Designing a minibinder against a 4Fe-4S ferredoxin

The target is a 4Fe-4S ferredoxin, a member of a family of iron-sulfur proteins that carry electrons. The binder is an 82-residue miniprotein. Every structure and outcome described here comes from computational prediction, and none has been measured.

Target sequence: MGEAWLWSTWVKAGRLRNADVAIVAACLPFVNPKLYQEITRNKVVLLACPEREHSALYGKIASMIRSSRPRSITVVSIDGSPHCALLHASVNEAEYILDEGIPRRHSVVVDGEELREISPNAVRVARYLSIVEELIRKNPEALEELAKHSLEYRNSLARASKGDAPRA

Starting binder sequence: NHYDRFEAKFEFQILQSAVYEFKEMREEGADEYDLRELLYEMKDLLDYIDFDFMKEYLTDEQYFAFMKFVNVAREFMDEYGV

Structure prediction before any mutation:
């Protein structure tokens, strides 16, 4: 049986009232079904794929919070996914619009295996590439860590070694 | 291929979610405006869906189930003149 999707969920749905809601990347049940079940236990689950949502995803999330008043929101995405930052940022923006918040937690699934909690500030910093650039310059070991996870980055290093200086 | 099978499953799940949500909304006494809004979303979804793609990348059993949900969605639309 399919799970509910954020896209089709009525913002006034009674099941959301005072519920612990999990907004979860739609790929997670396929990537790691065991971890998915653990994360979503005793929660109202809303699967999300930002690519399939209306462009103002943060607006729907804000309307849902205001209309249904859930008790909490847990946001879980796939680390390194192209849509990872957008899902988390949309929840941050929803809180900003409401000028109030409810308890919320943000997590990412690393390498399809490990659940790792992040702060809303990680999401905020990720939207400001100038700050990210400075952090990388001051902490070049972050690129060694990136290489453990990102095939795209490892491939970029291979191309650079053919005739150009390696990237820092 | 592998990504195409995921896409077909997501389209099916999204349609299922909308059909179940509509039923829940009616049980909870949602007004006609909210009901029609979801029906318009379902109509747009069905207009978007490539049925040949769905038949190719879903199993026969999944495709049969998918088409049952399509028919239910169309019945809801007909009921409300959508």
């Amino acid at each position: 049986m399919g799970e509910a999707w954020l896209w089709s969920t009525w913002v006034k749905a009674g099941r959301l009232r005072n519920a612990d809601v999990a907004i979860v990347a739609a790929c997670l049940p396929f990537v790691n079904p065991k971890l998915y079940q653990e994360i979503t236990r005793n929660k109202v689950v809303l699967l999300a794929c930002p690519e399939r949502e209306h462009s103002a995803l943060y607006g729907k999330i804000a309307s849902m919070i205001r209309s249904s008043r859930p008790r909490s929101i847990t946001v879980v995405s796939i680390d390194g996914s192209p849509h990872c930052a957008l899902l988390h940022a949309s929840v941050n923006e929803a809180e900003y619009i409401l000028d109030e918040g409810i308890p919320r937690r943000h997590s990412v699934v690393v390498d399809g295996e490990e659940l790792r909690e992040i702060s809303p500030n990680a999401v905020r910093v990720a939207r400001y590439l100038s700050i990210v650039e400075e952090l990388i310059r001051k902490n070049p070991e972050a690129l060694e860590e990136l290489a453990k996870h990102s095939l795209e980055y490892r491939n970029s290093l291979a191309r650079a070694s053919k005739g150009d200086a390696p990237r820092a | 291929n592998h990504y195409d099978r995921f896409e077909a499953k997501f389209e099916f799940q999204i349609l299922q979610s909308a059909v179940y949500e509509f039923k829940e909304m009616r049980e909870e006494g949602a007004d006609e405006y909210d009901l029609r809004e979801l029906l318009y979303e379902m109509k747009d979804l069905l207009d978007y869906i490539d049925f040949d793609f769905m038949k190719e990348y879903l199993t026969d059993e999944q495709y049969f189930a998918f088409m049952k949900f399509v028919n239910v969605a169309r019945e809801f639309m007909d009921e409300y003149g959508v």

The site centers on a loop near the target's N-terminus that carries Trp5, Trp7, Ser8, Trp10 and Lys12. Target Ala26, Cys27 and Phe30 form a largely nonpolar patch beside Trp5, and the target's helices supply the positively charged Arg15 and Arg52. The starting binder meets this surface mainly with its first and second helices. It serves as the initial running best, and each round makes one change to the running best and compares the two.

1. Q: How does Glu11→Asn, in the binder's first helix, fare? A: It is favored by the calculation and becomes the running best. Glutamate forms a salt bridge with target Arg52, whereas the shorter, neutral asparagine makes a hydrogen bond to it. Elsewhere, binder Phe6 gains contact with target Cys27, and binder Lys9 with target Phe30. The shorter link may let this end of the helix settle closer to the nonpolar patch.

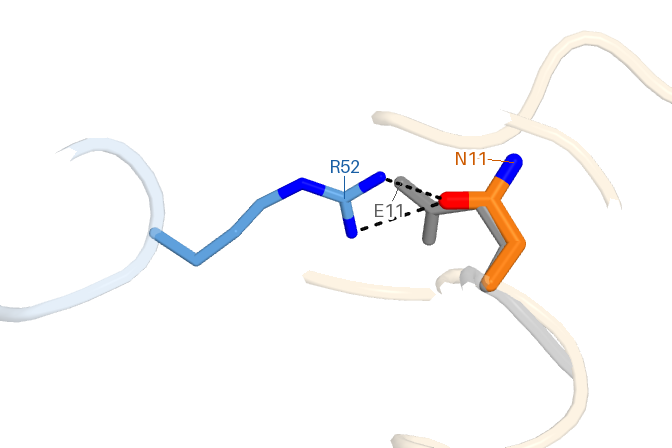
Binder Glu11→Asn is shown beside target Arg52, with the old side chain in gray, the new one in orange and the target in blue. These views use one predicted model apiece and draw its polar contacts as dashes; only those that persist from model to model count as bonds in the text.

2. Q: What does Gln13→Ile do in the same helix? A: The calculation is about indifferent, so glutamine stays. Both side chains rest against target Trp5 and Phe30, and the variant adds a contact between binder Tyr48 and target Arg52. A more hydrophobic side chain might seem suited to these rings, but glutamine apparently covers them about as well.

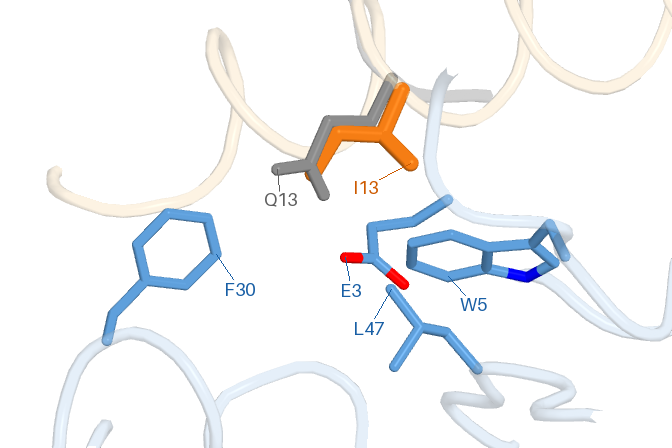
Binder Gln13→Ile is shown with target Glu3, Trp5, Phe30 and Leu47.

3. Q: What follows from Tyr3→Asp, near the start of the first helix? A: The result is roughly neutral, and the change is not kept. Neither residue holds a steady contact with the target in this comparison, which may be why trading an aromatic ring for a small acid matters so little.

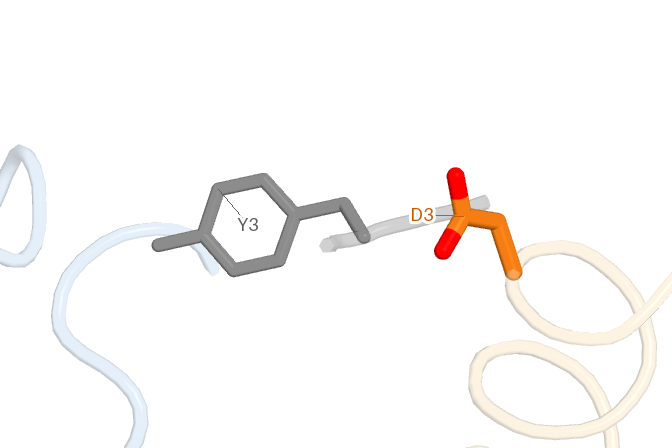
Binder Tyr3→Asp is shown with the old binder laid onto the new pose and no target residue near enough to draw.

4. Q: How is Met25→Leu, late in the first helix, received? A: It is strongly disfavored by the calculation, and methionine remains. Methionine lies against target Trp10, but with leucine the binder cannot be placed reliably on the target, so there are no new contacts to interpret. A flexible, unbranched chain may fit against the indole ring in a way that branched leucine cannot, although this is only an inference.

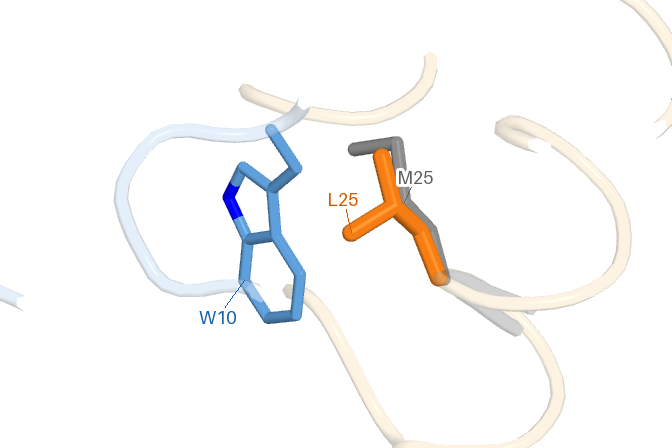
Binder Met25→Leu is shown near target Trp10, with the variant laid onto the earlier design's pose.

5. Q: What is the effect of Phe12→Trp in the first helix? A: The two designs come out about level, and the running best stands. Neither ring engages the target consistently, so the larger one seems to have little to act on. Binder Tyr48 again picks up target Arg52, without a clear benefit.

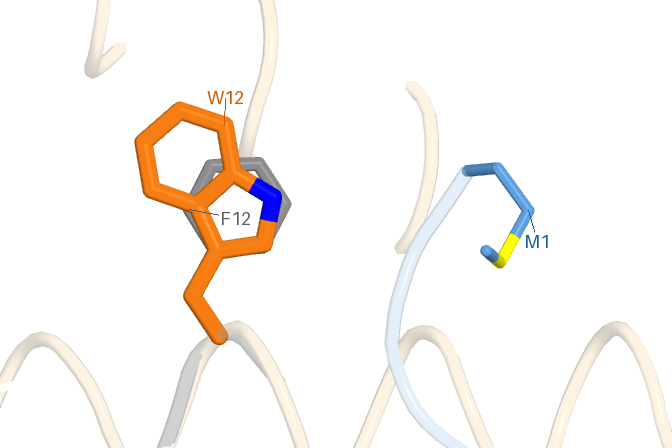
Binder Phe12→Trp appears with target Met1.

6. Q: What happens with Met42→Leu, in the second helix? A: The calculation shows no real preference, so the change is set aside. Both residues only graze target Trp7. The same substitution is costly at binder position 25, which suggests that its effect depends on how closely the methionine fits against the target.

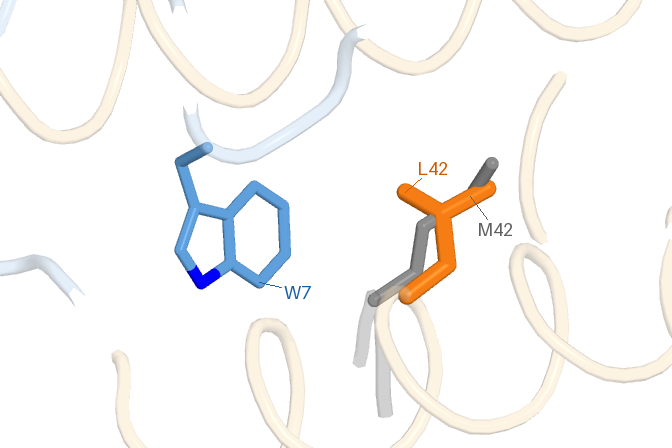
Binder Met42→Leu appears with target Trp7.

7. Q: How does Glu41→Lys, a charge reversal in the second helix, turn out? A: Favored by the calculation, it joins Asn11 in the running best. Glutamate touches target Trp7 and His54 and forms a hydrogen bond with the histidine. Lysine gives up His54, stays against Trp7 and adds a hydrogen bond to the Trp7 backbone. Its long carbon chain can lie along a ring while its amino group donates to a backbone carbonyl. That pairing may outweigh the repulsion expected from nearby target Lys60.

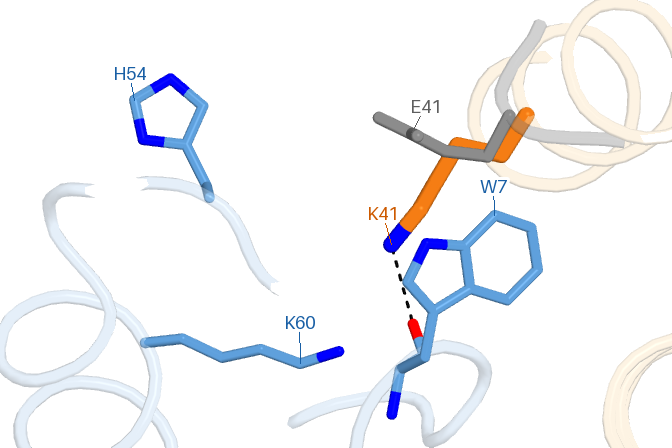
Binder Glu41→Lys is shown with target Trp7, His54 and Lys60.

8. Q: What comes of Phe10→Asn, in the binder's first helix? A: This change is disfavored by the calculation and is dropped. Phenylalanine spans target Trp5, Ala26, Cys27, Phe30 and Cys49, while asparagine reaches only Trp5. The salt bridge from binder Glu7 to target Arg52 also disappears. A small polar amide probably leaves much of this nonpolar patch uncovered.

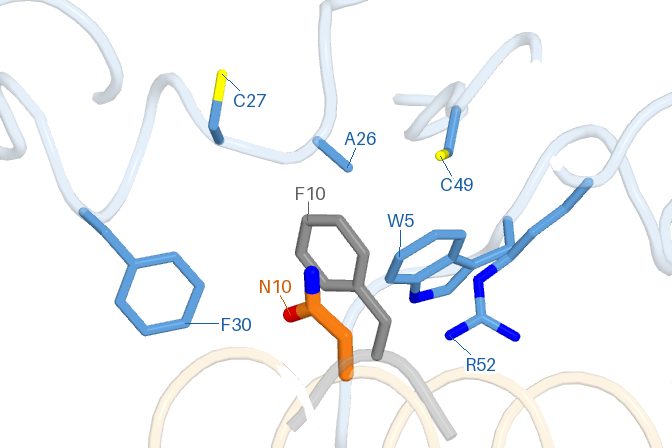
Binder Phe10→Asn is shown among target Trp5, Ala26, Cys27, Phe30, Cys49 and Arg52.

9. Q: And what of Phe10→Leu at the same position? A: Leucine is also disfavored by the calculation, so phenylalanine stays. Of the ring's partners, only target Trp5 remains. Binder Tyr20 gains contact with target Met1, but binder Lys9, Ile14 and Glu21 lose their packing against target Phe30, Arg52 and Trp10, respectively. Hydrophobic character alone seems insufficient, and the reach and flat shape of the ring probably matter too.

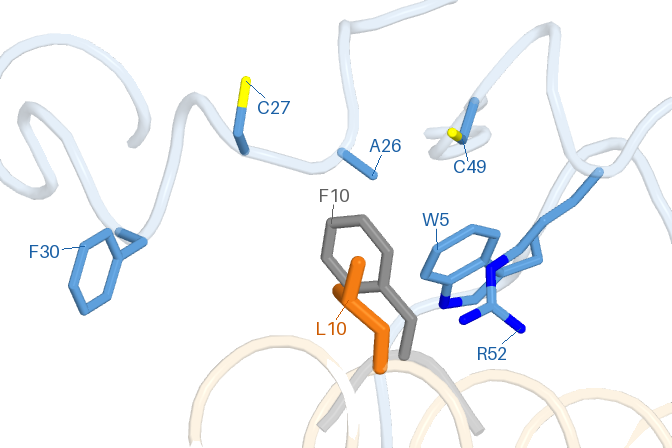
Binder Phe10→Leu is shown among target Trp5, Ala26, Cys27, Phe30, Cys49 and Arg52.

10. Q: How does Glu28→Arg, at the far end of the first helix, compare? A: The running best holds, because arginine is disfavored by the calculation. Glutamate leans on target Trp10 and forms a hydrogen bond with the backbone of target Gly14. Arginine merely brushes both, though binder Tyr20 gains target Met1. A carboxylate can accept a hydrogen bond from a backbone amide and arginine's side chain cannot, which may explain the loss.

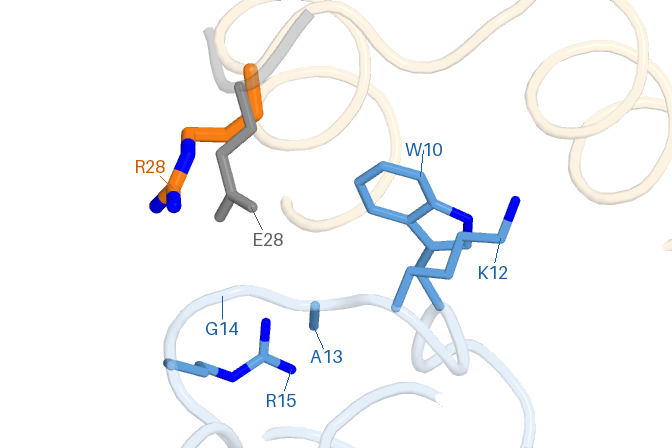
Binder Glu28→Arg is shown with target Trp10, Lys12, Ala13, Gly14 and Arg15.

11. Q: Back at binder position 10, what does Phe10→Trp bring? A: It is disfavored by the calculation and is not carried forward. The new tryptophan retains contact with target Trp5, Ala26, Cys27 and Phe30, but loses Cys49. With asparagine, leucine and tryptophan all falling short, the likeliest reading is that this patch suits the particular size and shape of phenylalanine.

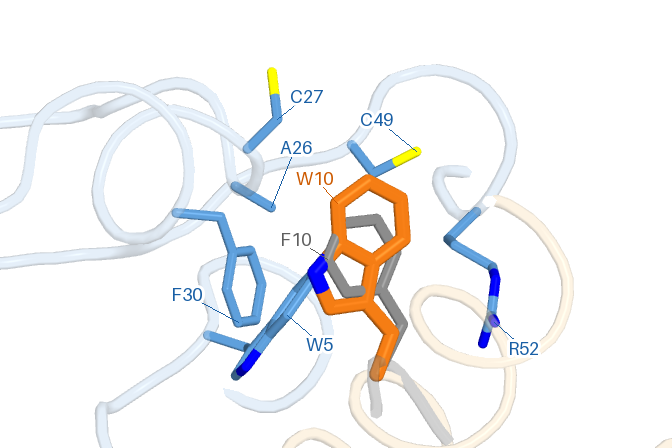
Binder Phe10→Trp is shown among target Trp5, Ala26, Cys27, Phe30, Cys49 and Arg52.

12. Q: What is the verdict on Leu38→Lys, in the second helix? A: Lysine is strongly disfavored by the calculation, and leucine is retained. Leucine sits against target Ser8, whereas lysine makes a hydrogen bond to that residue's backbone. Further hydrogen bonds appear between binder Gln13 and target Trp5, and between the backbones of binder Ile14 and Ala18 and target Ser8. These gains do not explain the result. One possibility is that partly burying a charge costs more in lost hydration than the new bonds repay.

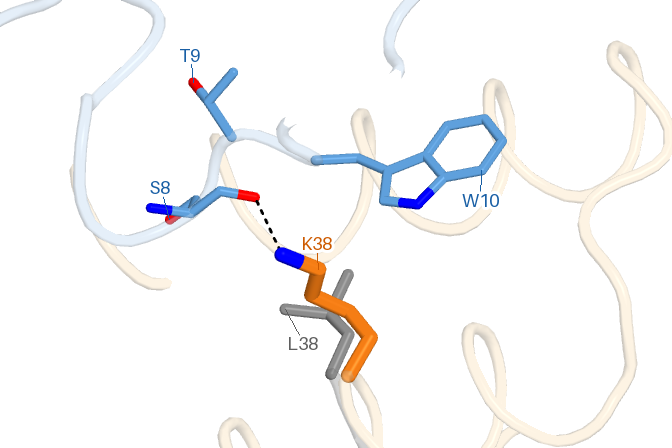
Binder Leu38→Lys appears with target Ser8, Thr9 and Trp10.

13. Q: Where does Glu7→Asp, in the first helix, leave the design? A: It is about where it was, and glutamate stays. Either acid forms a salt bridge with target Arg52. The variant adds a hydrogen bond from its own backbone to that arginine, and binder Tyr20 meets target Met1. With the charge pair preserved, side-chain length seems to matter little here.

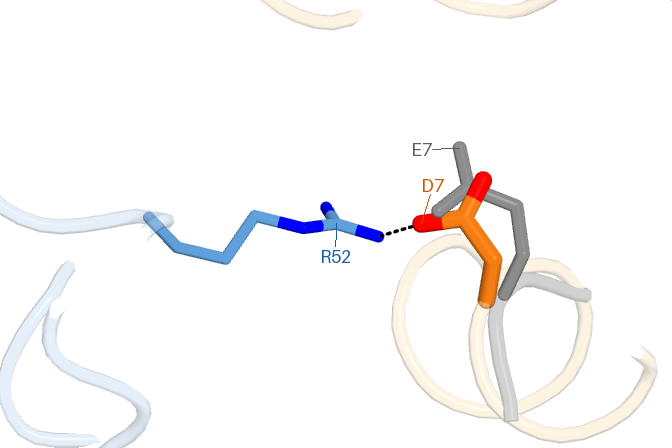
Binder Glu7→Asp appears with target Arg52.

14. Q: What results from Asp34→Leu, early in the second helix? A: Strongly disfavored by the calculation, the change is discarded. Aspartate touches target Trp10, forms a hydrogen bond with it and makes a salt bridge with target Lys12. Leucine keeps only the nonpolar contact, and binder Glu28 stops leaning on target Trp10 as well. The carboxylate probably anchors this part of the target loop through polar links that a hydrocarbon cannot supply.

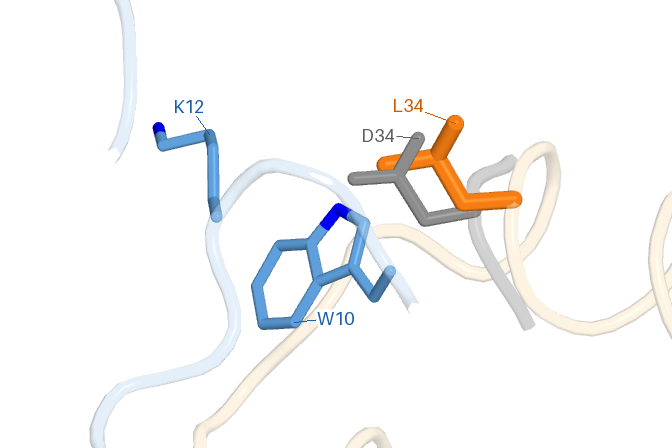
Binder Asp34→Leu is shown with target Trp10 and Lys12.

15. Q: How does Glu24→Asp, in the first helix, fare? A: It is neither favored nor disfavored by the calculation to any clear degree, so the running best is unchanged. Neither acid has a lasting partner on the target, which fits the neutral result. Binder Tyr20 again gains target Met1, a contact that has accompanied both neutral and disfavored changes.

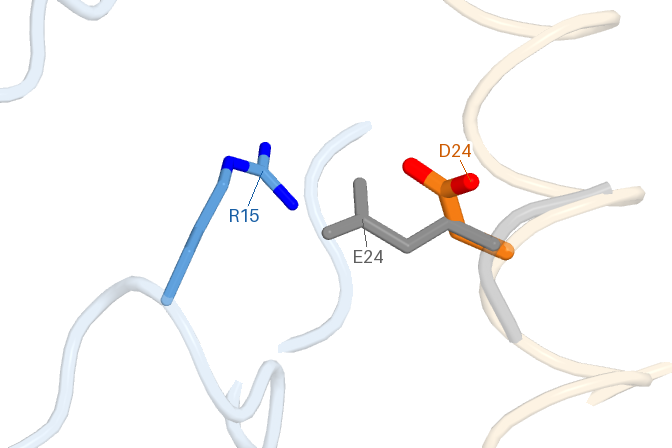
Binder Glu24→Asp is shown with target Arg15.

16. Q: What does Ile14→Met do, midway along the first helix? A: Methionine is favored by the calculation and enters the running best. Both side chains nestle against target Trp5, Trp7 and Arg52, so the visible differences lie elsewhere. Binder Gln13 gains a hydrogen bond to target Trp5, binder Ala18 meets target Trp7, and binder Tyr20 meets target Met1. Flexible methionine may adapt to the rings better than β-branched isoleucine, letting its neighbors settle against the target.

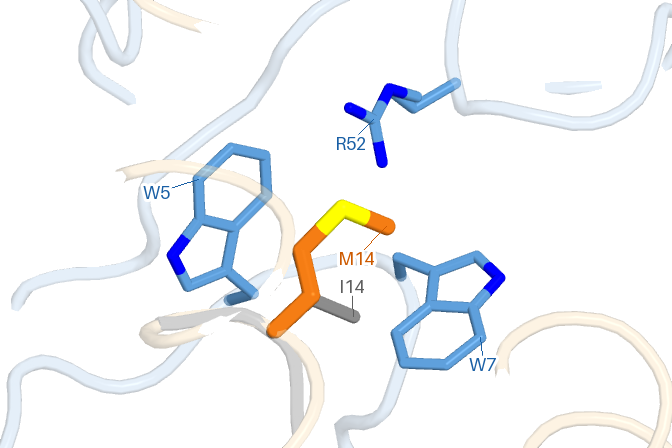
Binder Ile14→Met is shown with target Trp5, Trp7 and Arg52.

The overall best design carries Glu11→Asn, Ile14→Met and Glu41→Lys. It is strongly favored by the calculation over the starting binder, and its interface is predicted with confidence.

Final binder sequence: NHYDRFEAKFNFQMLQSAVYEFKEMREEGADEYDLRELLYKMKDLLDYIDFDFMKEYLTDEQYFAFMKFVNVAREFMDEYGV

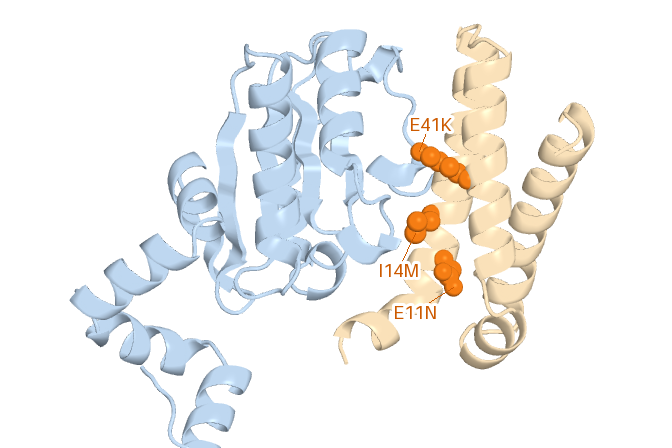
The whole final complex is shown with the target in pale blue, the binder in pale orange and the side chains that differ from the start as orange spheres.

Against this target, the predictions favor nonpolar side chains whose shapes closely match the site. Binder position 10 does best with phenylalanine, covering the patch around target Trp5, Cys27 and Phe30. Methionine is preferred to isoleucine at binder position 14, against target Trp5 and Trp7, and to leucine at position 25, against target Trp10. Leucine suits binder position 38, beside target Ser8.

Around these residues, the predictions favor polar groups with specific partners. Binder Asp34 pairs with target Trp10 and Lys12, and binder Asn11 with target Arg52. Binder Glu28 and Lys41 reach the target backbone at Gly14 and Trp7, respectively. Binder Ser17 and Glu21 also form hydrogen bonds with the target loop, but no round tests their importance. The changes tried at binder positions 3, 7, 12, 13, 24 and 42 make little difference.

The predictions argue most strongly against leucine at binder positions 25 and 34 and lysine at 38, and also against arginine at 28 and asparagine, leucine or tryptophan at 10. Extra hydrogen bonds or hydrophobic bulk alone do not ensure better predicted binding: the favored side chains appear to be those whose shape and polarity fit the part of the target they face.